# Side-chain replacements in a minibinder against a Bacillota redox disulfide domain protein

The target is the hybrid cluster protein-associated redox disulfide domain protein from Bacillota.

Target sequence: MITKEMTVGQVLKQYPQTVQMFLELGMHCLGCPSSTMESVEGAALTHGQNPDELVAKLNKAIVV

Starting binder sequence: SNEAARRLRELIPTVIGLIRIVGEDPNMSEETFRIFTRAIYNLFKKMGYSEAQIEQFLRAVEGLPPRIANRFMRAWRELEAQ

Predicted complex (target, then binder):
């Protein structure tokens, strides 16, 4: 399960299929190391997203 | 359209950076890397990019270290053949 405390980098490495969702959010600096060290919660807030909703979307993407 | 081309140009540096970061991870299995590549492929298909726009992206991929570029291109070509 993905939690909002995990870093974006941890999520991408454990669940590489989630890259599509992160890119759809328009995360322009996602490809640099500092951005991948940010928590899922922090990334959600930076992009005006509800963190719990983002986590739910991410977990839905990996269940299939 | 010009808007789709603009969006692709904005995405290329980000996606190339992600491919490098994921491809440099010594613990990344070939299966995991192929899943990563499929997700990028599906995104570009969803966005409706033209063949020319895809070629622009793949040219940027060829600028990565050969080991990473070759792994990505192999997986990409397999998806194109489906």
């Amino acid at each position: 399960m993905i939690t909002k405390e995990m870093t974006v980098g941890q999520v991408l490495k454990q669940y590489p299929q989630t890259v599509q969702m992160f890119l759809e959010l328009g995360m322009h600096c996602l490809g640099c190391p500092s951005s991948t060290m940010e928590s899922v919660e922090g990334a959600a807030l930076t992009h005006g997203q509800n963190p719990d909703e983002l986590v739910a979307k991410l977990n839905k993407a990996i269940v299939v | 359209s010009n808007e789709a081309a603009r969006r692709l140009r904005e995405l290329i540096p980000t996606v190339i950076g992600l491919i490098r970061i994921v491809g440099e991870d010594p613990n990344m299995s070939e299966e995991t890397f192929r899943i990563f590549t499929r997700a990028i492929y599906n995104l570009f298909k969803k966005m409706g990019y033209s063949e020319a726009q895809i070629e622009q992206f793949l040219r940027a991929v060829e600028g990565l270290p050969p080991r990473i570029a070759n792994r990505f291109m192999r997986a990409w070509r397999e998806l194109e053949a489906q």

All structures and binding outcomes here are computational predictions, and none has been measured.

## Valine in place of Ile35

Ile35, in the binder's second helix, lies against target Pro16 and Gln17. With valine there, predicted affinity stays about the same. Valine reaches both residues, suggesting that isoleucine's extra carbon adds little. The starting sequence remains the working design.

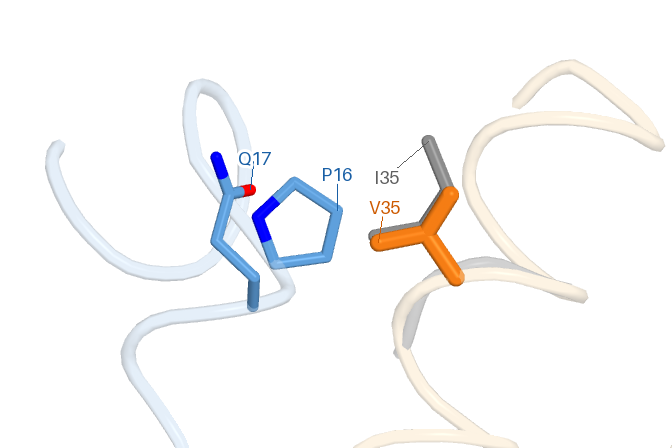
Valine (orange) in place of binder Ile35 (gray), with target Pro16 and Gln17 (blue). These views use one predicted model apiece and draw its polar contacts as dashes; the description keeps to bonds found in a majority of the models.

## Methionine in place of Thr32

Binder Thr32, also in the second helix, touches target Pro16. According to the prediction, the methionine variant binds better, and it becomes the working design. Methionine keeps Pro16 and adds target Gln14. The gain may reflect that reach, or simply the removal of a branched, polar side chain beside the proline.

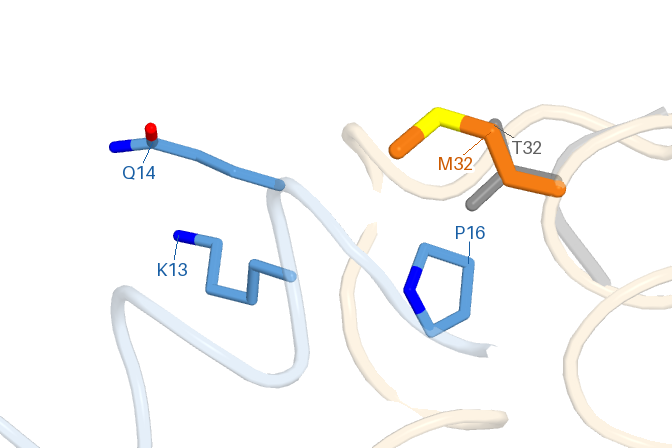
Methionine in place of binder Thr32, with target Lys13, Gln14 and Pro16.

## Leucine in place of Asn27

Asn27, in the loop between the binder's first two helices, makes no consistent target contact. Incorporating leucine is not expected to alter affinity appreciably. Leucine also fails to engage the target, which probably explains the result, and Asn27 stays.

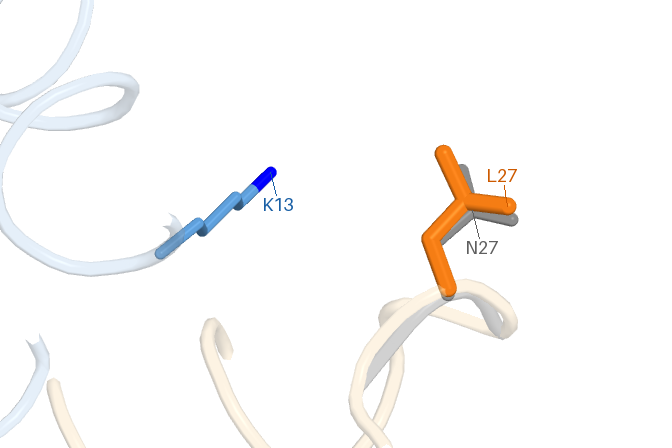
Leucine in place of binder Asn27, with target Lys13.

## Aspartate in place of Leu18

Leu18, in the binder's first helix, rests on target Leu23, Leu30 and Gly31. Predicted affinity for the aspartate variant drops sharply. No reliable model of the complex emerges, but burying a charge against this nonpolar patch is probably costly. Leu18 is retained.

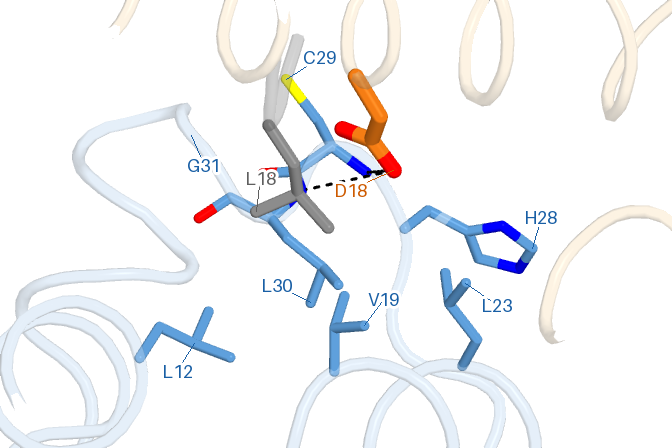
Aspartate in place of binder Leu18, with target residues including Leu23, Leu30 and Gly31.

## Valine in place of Ile21

Binder Ile21, in the first helix, meets target Gly31, Cys32 and Pro33. The valine variant is predicted to bind worse than the working design and is set aside. Valine only grazes Gly31, so it appears too short to span the gap.

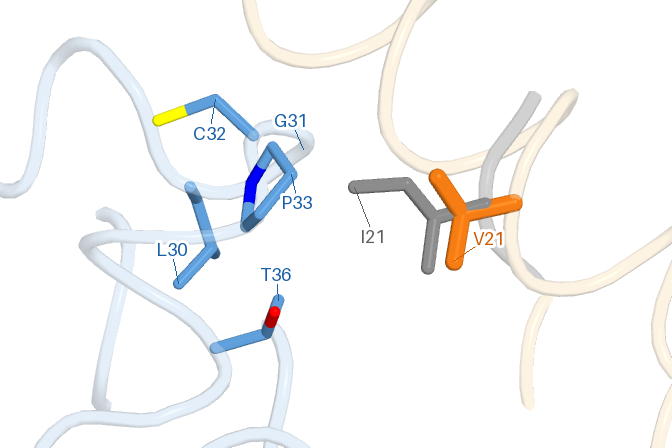
Valine in place of binder Ile21, with target residues including Gly31, Cys32 and Pro33.

## Tyrosine in place of Ile35

This variant puts tyrosine where binder Ile35 touches target Pro16 and Gln17. The replacement is expected to reduce affinity greatly, so Ile35 stays. The binder cannot be placed with confidence, leaving no contacts to interpret, though the ring may be too bulky for the site.

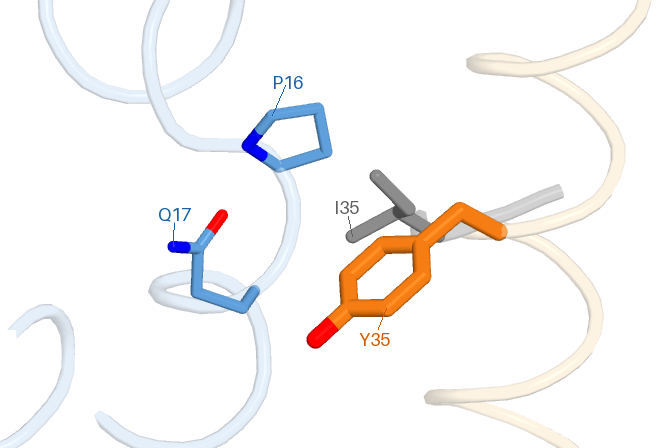
Tyrosine in place of binder Ile35, with target Pro16 and Gln17.

## Phenylalanine in place of Ile21

Phenylalanine replaces binder Ile21, which lies against target Gly31, Cys32 and Pro33. Predicted affinity goes up, and Phe21 joins the working design. The ring contacts a different patch, target Gly9, Lys13 and Thr36, and probably fills space that isoleucine cannot reach. Elsewhere, binder Ile40 gains target Val19 and binder Leu11 and Met47 gain target Met27, while binder Thr14 loses its hydrogen bond to the target's His28 backbone.

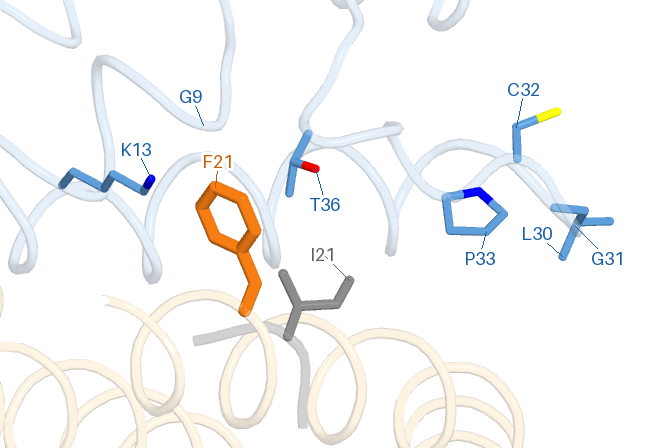
Phenylalanine in place of binder Ile21, with target residues including Gly9, Lys13, Gly31 and Thr36.

## Tryptophan in place of Met32

In the current working design, binder Met32 touches target Pro16. According to the prediction, the tryptophan variant binds far worse, and Met32 is kept. Tryptophan contacts target Lys13 and Pro16 and hydrogen bonds to the Lys13 backbone, but binder Ala39 loses target Gln17, and Leu11 and Met47 lose target Met27. The large ring may shift how the binder sits.

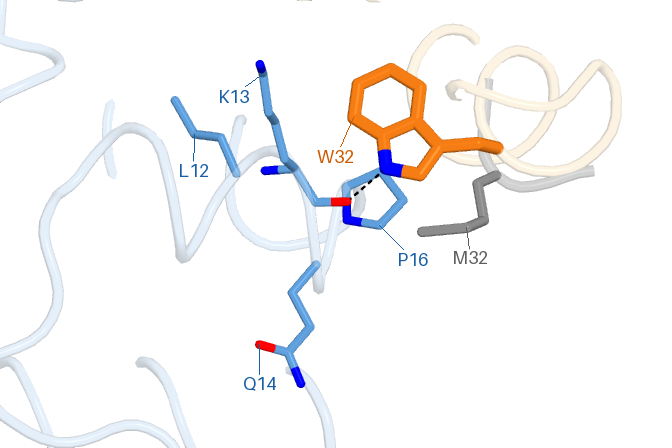
Tryptophan in place of binder Met32, with target Leu12, Lys13, Gln14 and Pro16.

## Phenylalanine in place of Leu43

Binder Leu43, in the second helix, contacts target Gln20, Leu23, Glu24 and Met27. Incorporating phenylalanine is expected to boost affinity, and the replacement is carried forward. The ring touches only Leu23 and Glu24, but binder Thr14 now lies against target His28, and binder Leu18 against target Leu30 and Gly31. The benefit may therefore come partly from better seating of the first helix.

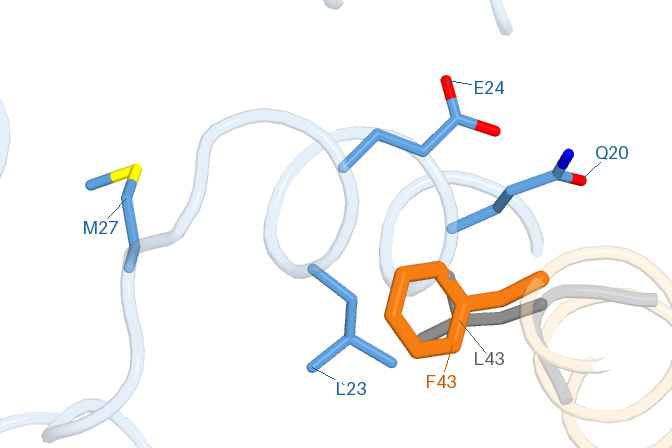
Phenylalanine in place of binder Leu43, with target Gln20, Leu23, Glu24 and Met27.

## Tryptophan in place of Ile35

Tryptophan takes the position of binder Ile35, next to target Pro16 and Gln17. Predicted affinity falls steeply, and Ile35 remains. Despite its size, tryptophan loses Pro16 and only brushes Gln17. Together with the valine and tyrosine results, this suggests a site suited to compact aliphatic side chains.

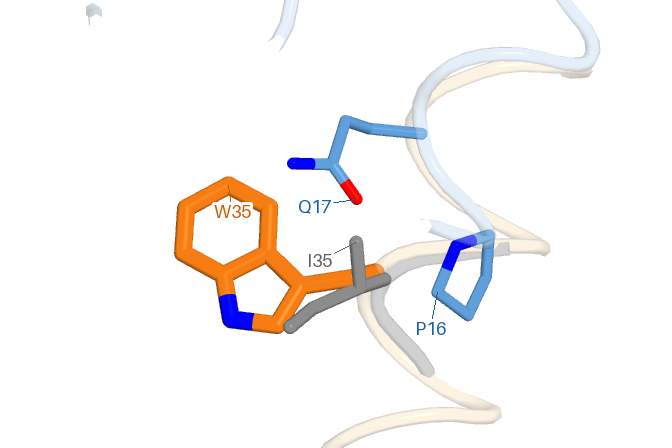
Tryptophan in place of binder Ile35, with target Pro16 and Gln17.

## Leucine in place of Ala39

Binder Ala39, in the second helix, sits against target Gln17. The leucine variant is predicted to bind much worse than the working design and is dropped. Leucine reaches target Pro16, Gln17 and Val19, but binder Val15, Leu18 and Met32 lose target Leu23, Gly31 and Gln14, respectively. The added bulk probably wedges the surfaces apart.

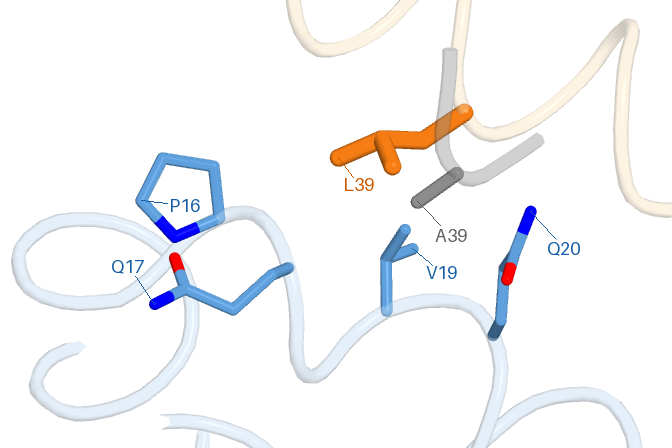
Leucine in place of binder Ala39, with target Pro16, Gln17, Val19 and Gln20.

## Arginine in place of Lys46

Binder Lys46, in the second helix, forms a salt bridge with target Glu24. Incorporating arginine is expected to leave affinity essentially unchanged. The salt bridge persists, so either positive side chain seems to serve, and Lys46 stays.

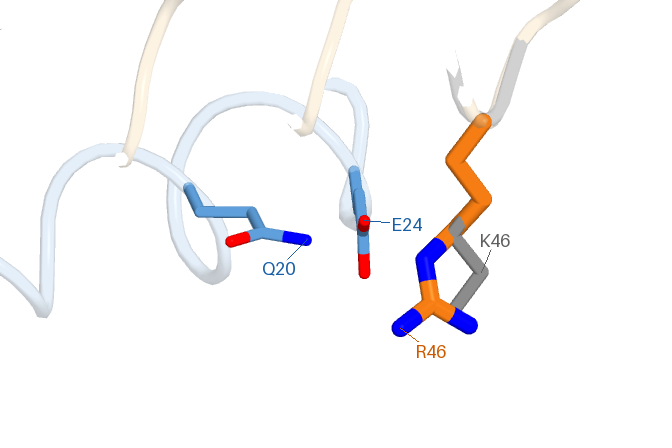
Arginine in place of binder Lys46, with target Gln20 and Glu24.

## Threonine in place of Ala39

Threonine replaces binder Ala39, whose contact is target Gln17. Predicted affinity goes down sharply, and alanine is kept. Threonine touches target Gln17, Val19 and Gln20, while binder Ile40 loses Val19. As with leucine, crowding is the likely cause, perhaps compounded here by a partly buried hydroxyl.

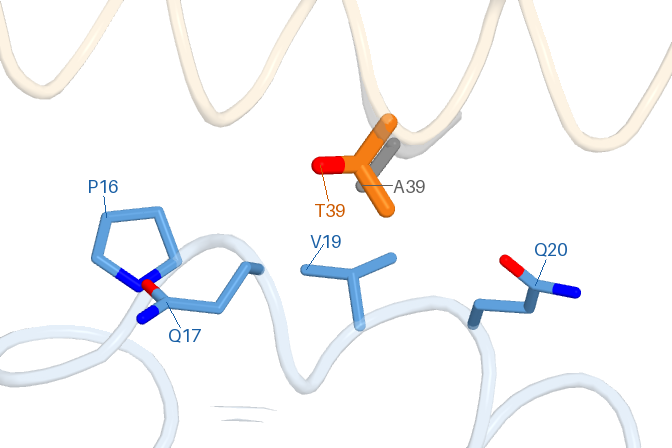
Threonine in place of binder Ala39, with target Pro16, Gln17, Val19 and Gln20.

## Arginine in place of Phe43

Binder Phe43 rests against target Leu23 and Glu24. According to the prediction, the arginine variant binds far worse, so Phe43 remains. Arginine touches both residues and forms a salt bridge with Glu24, but binder Lys46 loses its own. The variant apparently trades one charge pair for another while giving up nonpolar cover for Leu23.

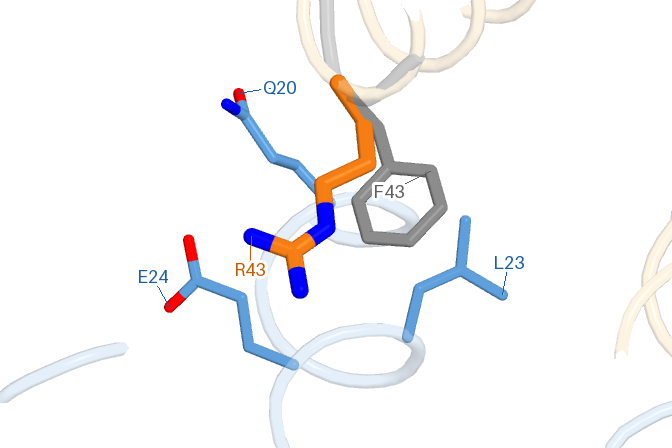
Arginine in place of binder Phe43, with target Gln20, Leu23 and Glu24.

## Glycine in place of Met32

Binder Met32 now contacts target Gln14 and Pro16. Incorporating glycine is expected to make little difference to affinity, and the working design keeps methionine. Glycine scarcely meets Pro16, and binder Asp25 loses its salt bridge to target Lys13. Binder Met28 gains contact with Pro16, however, which may compensate. Reaching Gln14 appears dispensable.

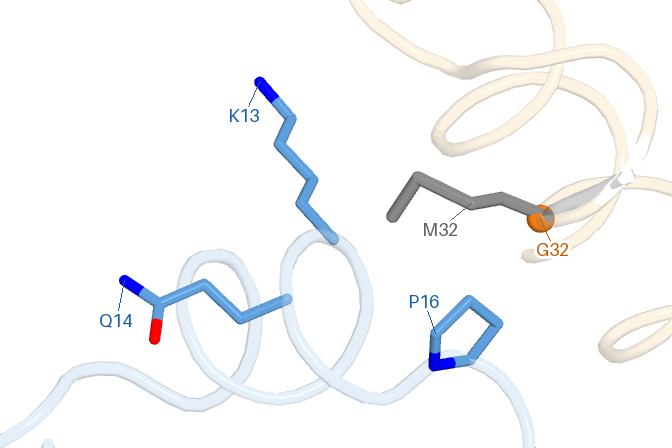
Glycine in place of binder Met32, with target Lys13, Gln14 and Pro16.

## Glutamine in place of Phe21

Binder Phe21 lies against target Gly9, Lys13 and Thr36. Predicted affinity for the glutamine variant is far lower, and Phe21 stays. Glutamine leaves that patch and makes only slight contact with target Gly31, supporting the inference that this position needs a large nonpolar group.

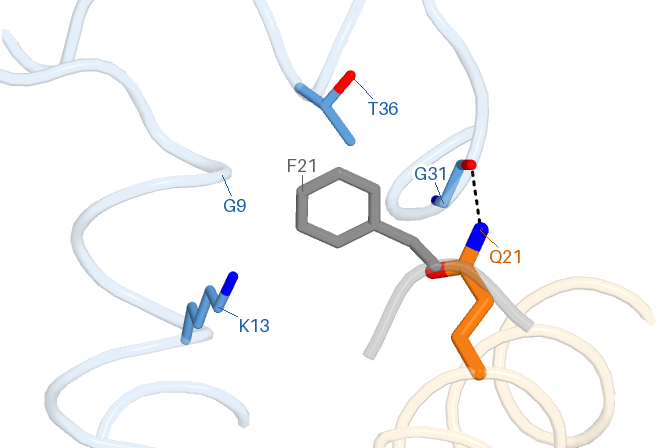
Glutamine in place of binder Phe21, with target Gly9, Lys13, Gly31 and Thr36.

## Tryptophan in place of Met32, with Phe43 present

Tryptophan again replaces binder Met32, which touches target Gln14 and Pro16, this time in a binder carrying Phe43. The variant is predicted to bind worse than the working design and is not adopted. The ring again meets target Lys13 and Pro16 and hydrogen bonds to the Lys13 backbone. Contacts elsewhere are unchanged. Because glycine forgoes Gln14 without penalty, bulk is a likelier cause than that lost contact.

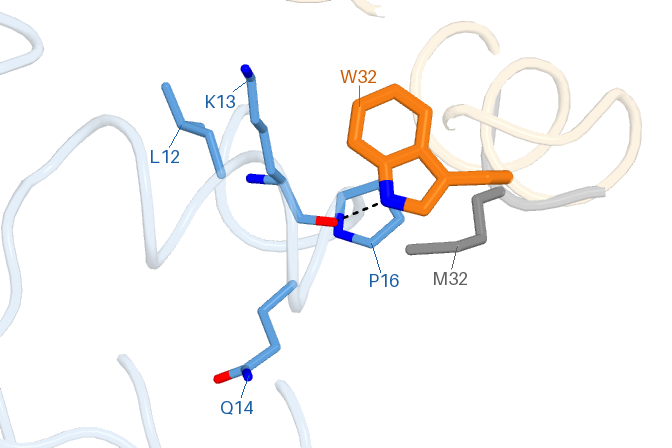
Tryptophan in place of binder Met32, with target Leu12, Lys13, Gln14 and Pro16.

## Serine in place of Phe36

Binder Phe36, in the second helix, covers target Pro16 and Val19. Incorporating serine is expected to reduce affinity, so Phe36 is retained. Serine only skims Pro16, probably leaving a nonpolar gap that new contacts from binder Leu18 and Phe21 to target Leu12 do not offset.

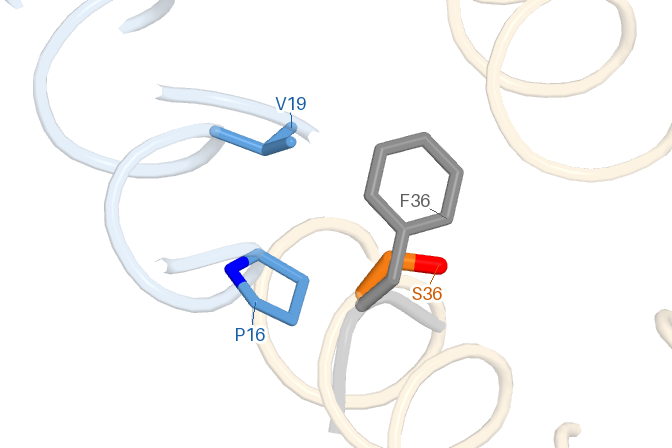
Serine in place of binder Phe36, with target Pro16 and Val19.

## Met32, Phe21 and Phe43 combined

The best design overall carries methionine in place of Thr32, phenylalanine in place of Ile21 and phenylalanine in place of Leu43. It is predicted to bind far better than the starting design, and its interface is modelled with confidence.

Final binder sequence: SNEAARRLRELIPTVIGLIRFVGEDPNMSEEMFRIFTRAIYNFFKKMGYSEAQIEQFLRAVEGLPPRIANRFMRAWRELEAQ

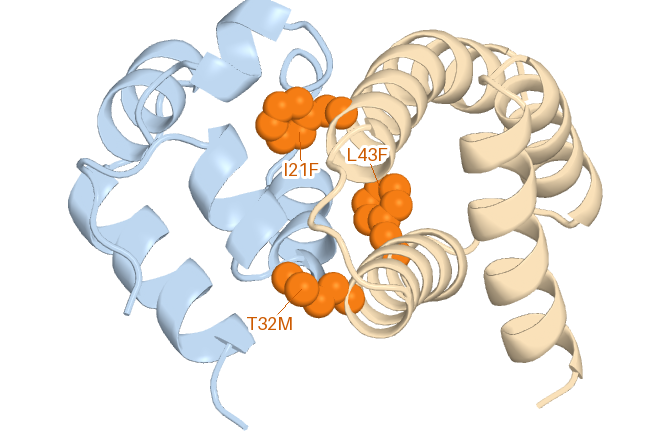
The final complex, with the target pale blue, the binder pale orange and the side chains that differ from the start as orange spheres.

The predictions favor a largely nonpolar binder face with side chains sized to each site. On the first helix, this means Leu18 against target Leu30 and Gly31, and Phe21 against target Gly9, Lys13 and Thr36. On the second, it means Phe36 over target Pro16 and Val19, Phe43 over target Leu23 and Glu24, isoleucine or valine at 35, and alanine at 39. Binder position 32 accepts methionine or glycine, and position 46 pairs with target Glu24 through either lysine or arginine.

The predictions disfavor charged or polar replacements at binder positions 18, 21, 36 and 43, a shorter side chain at 21, large rings at 32 and 35, and added bulk at 39, even where the replacement brings a new hydrogen bond or salt bridge.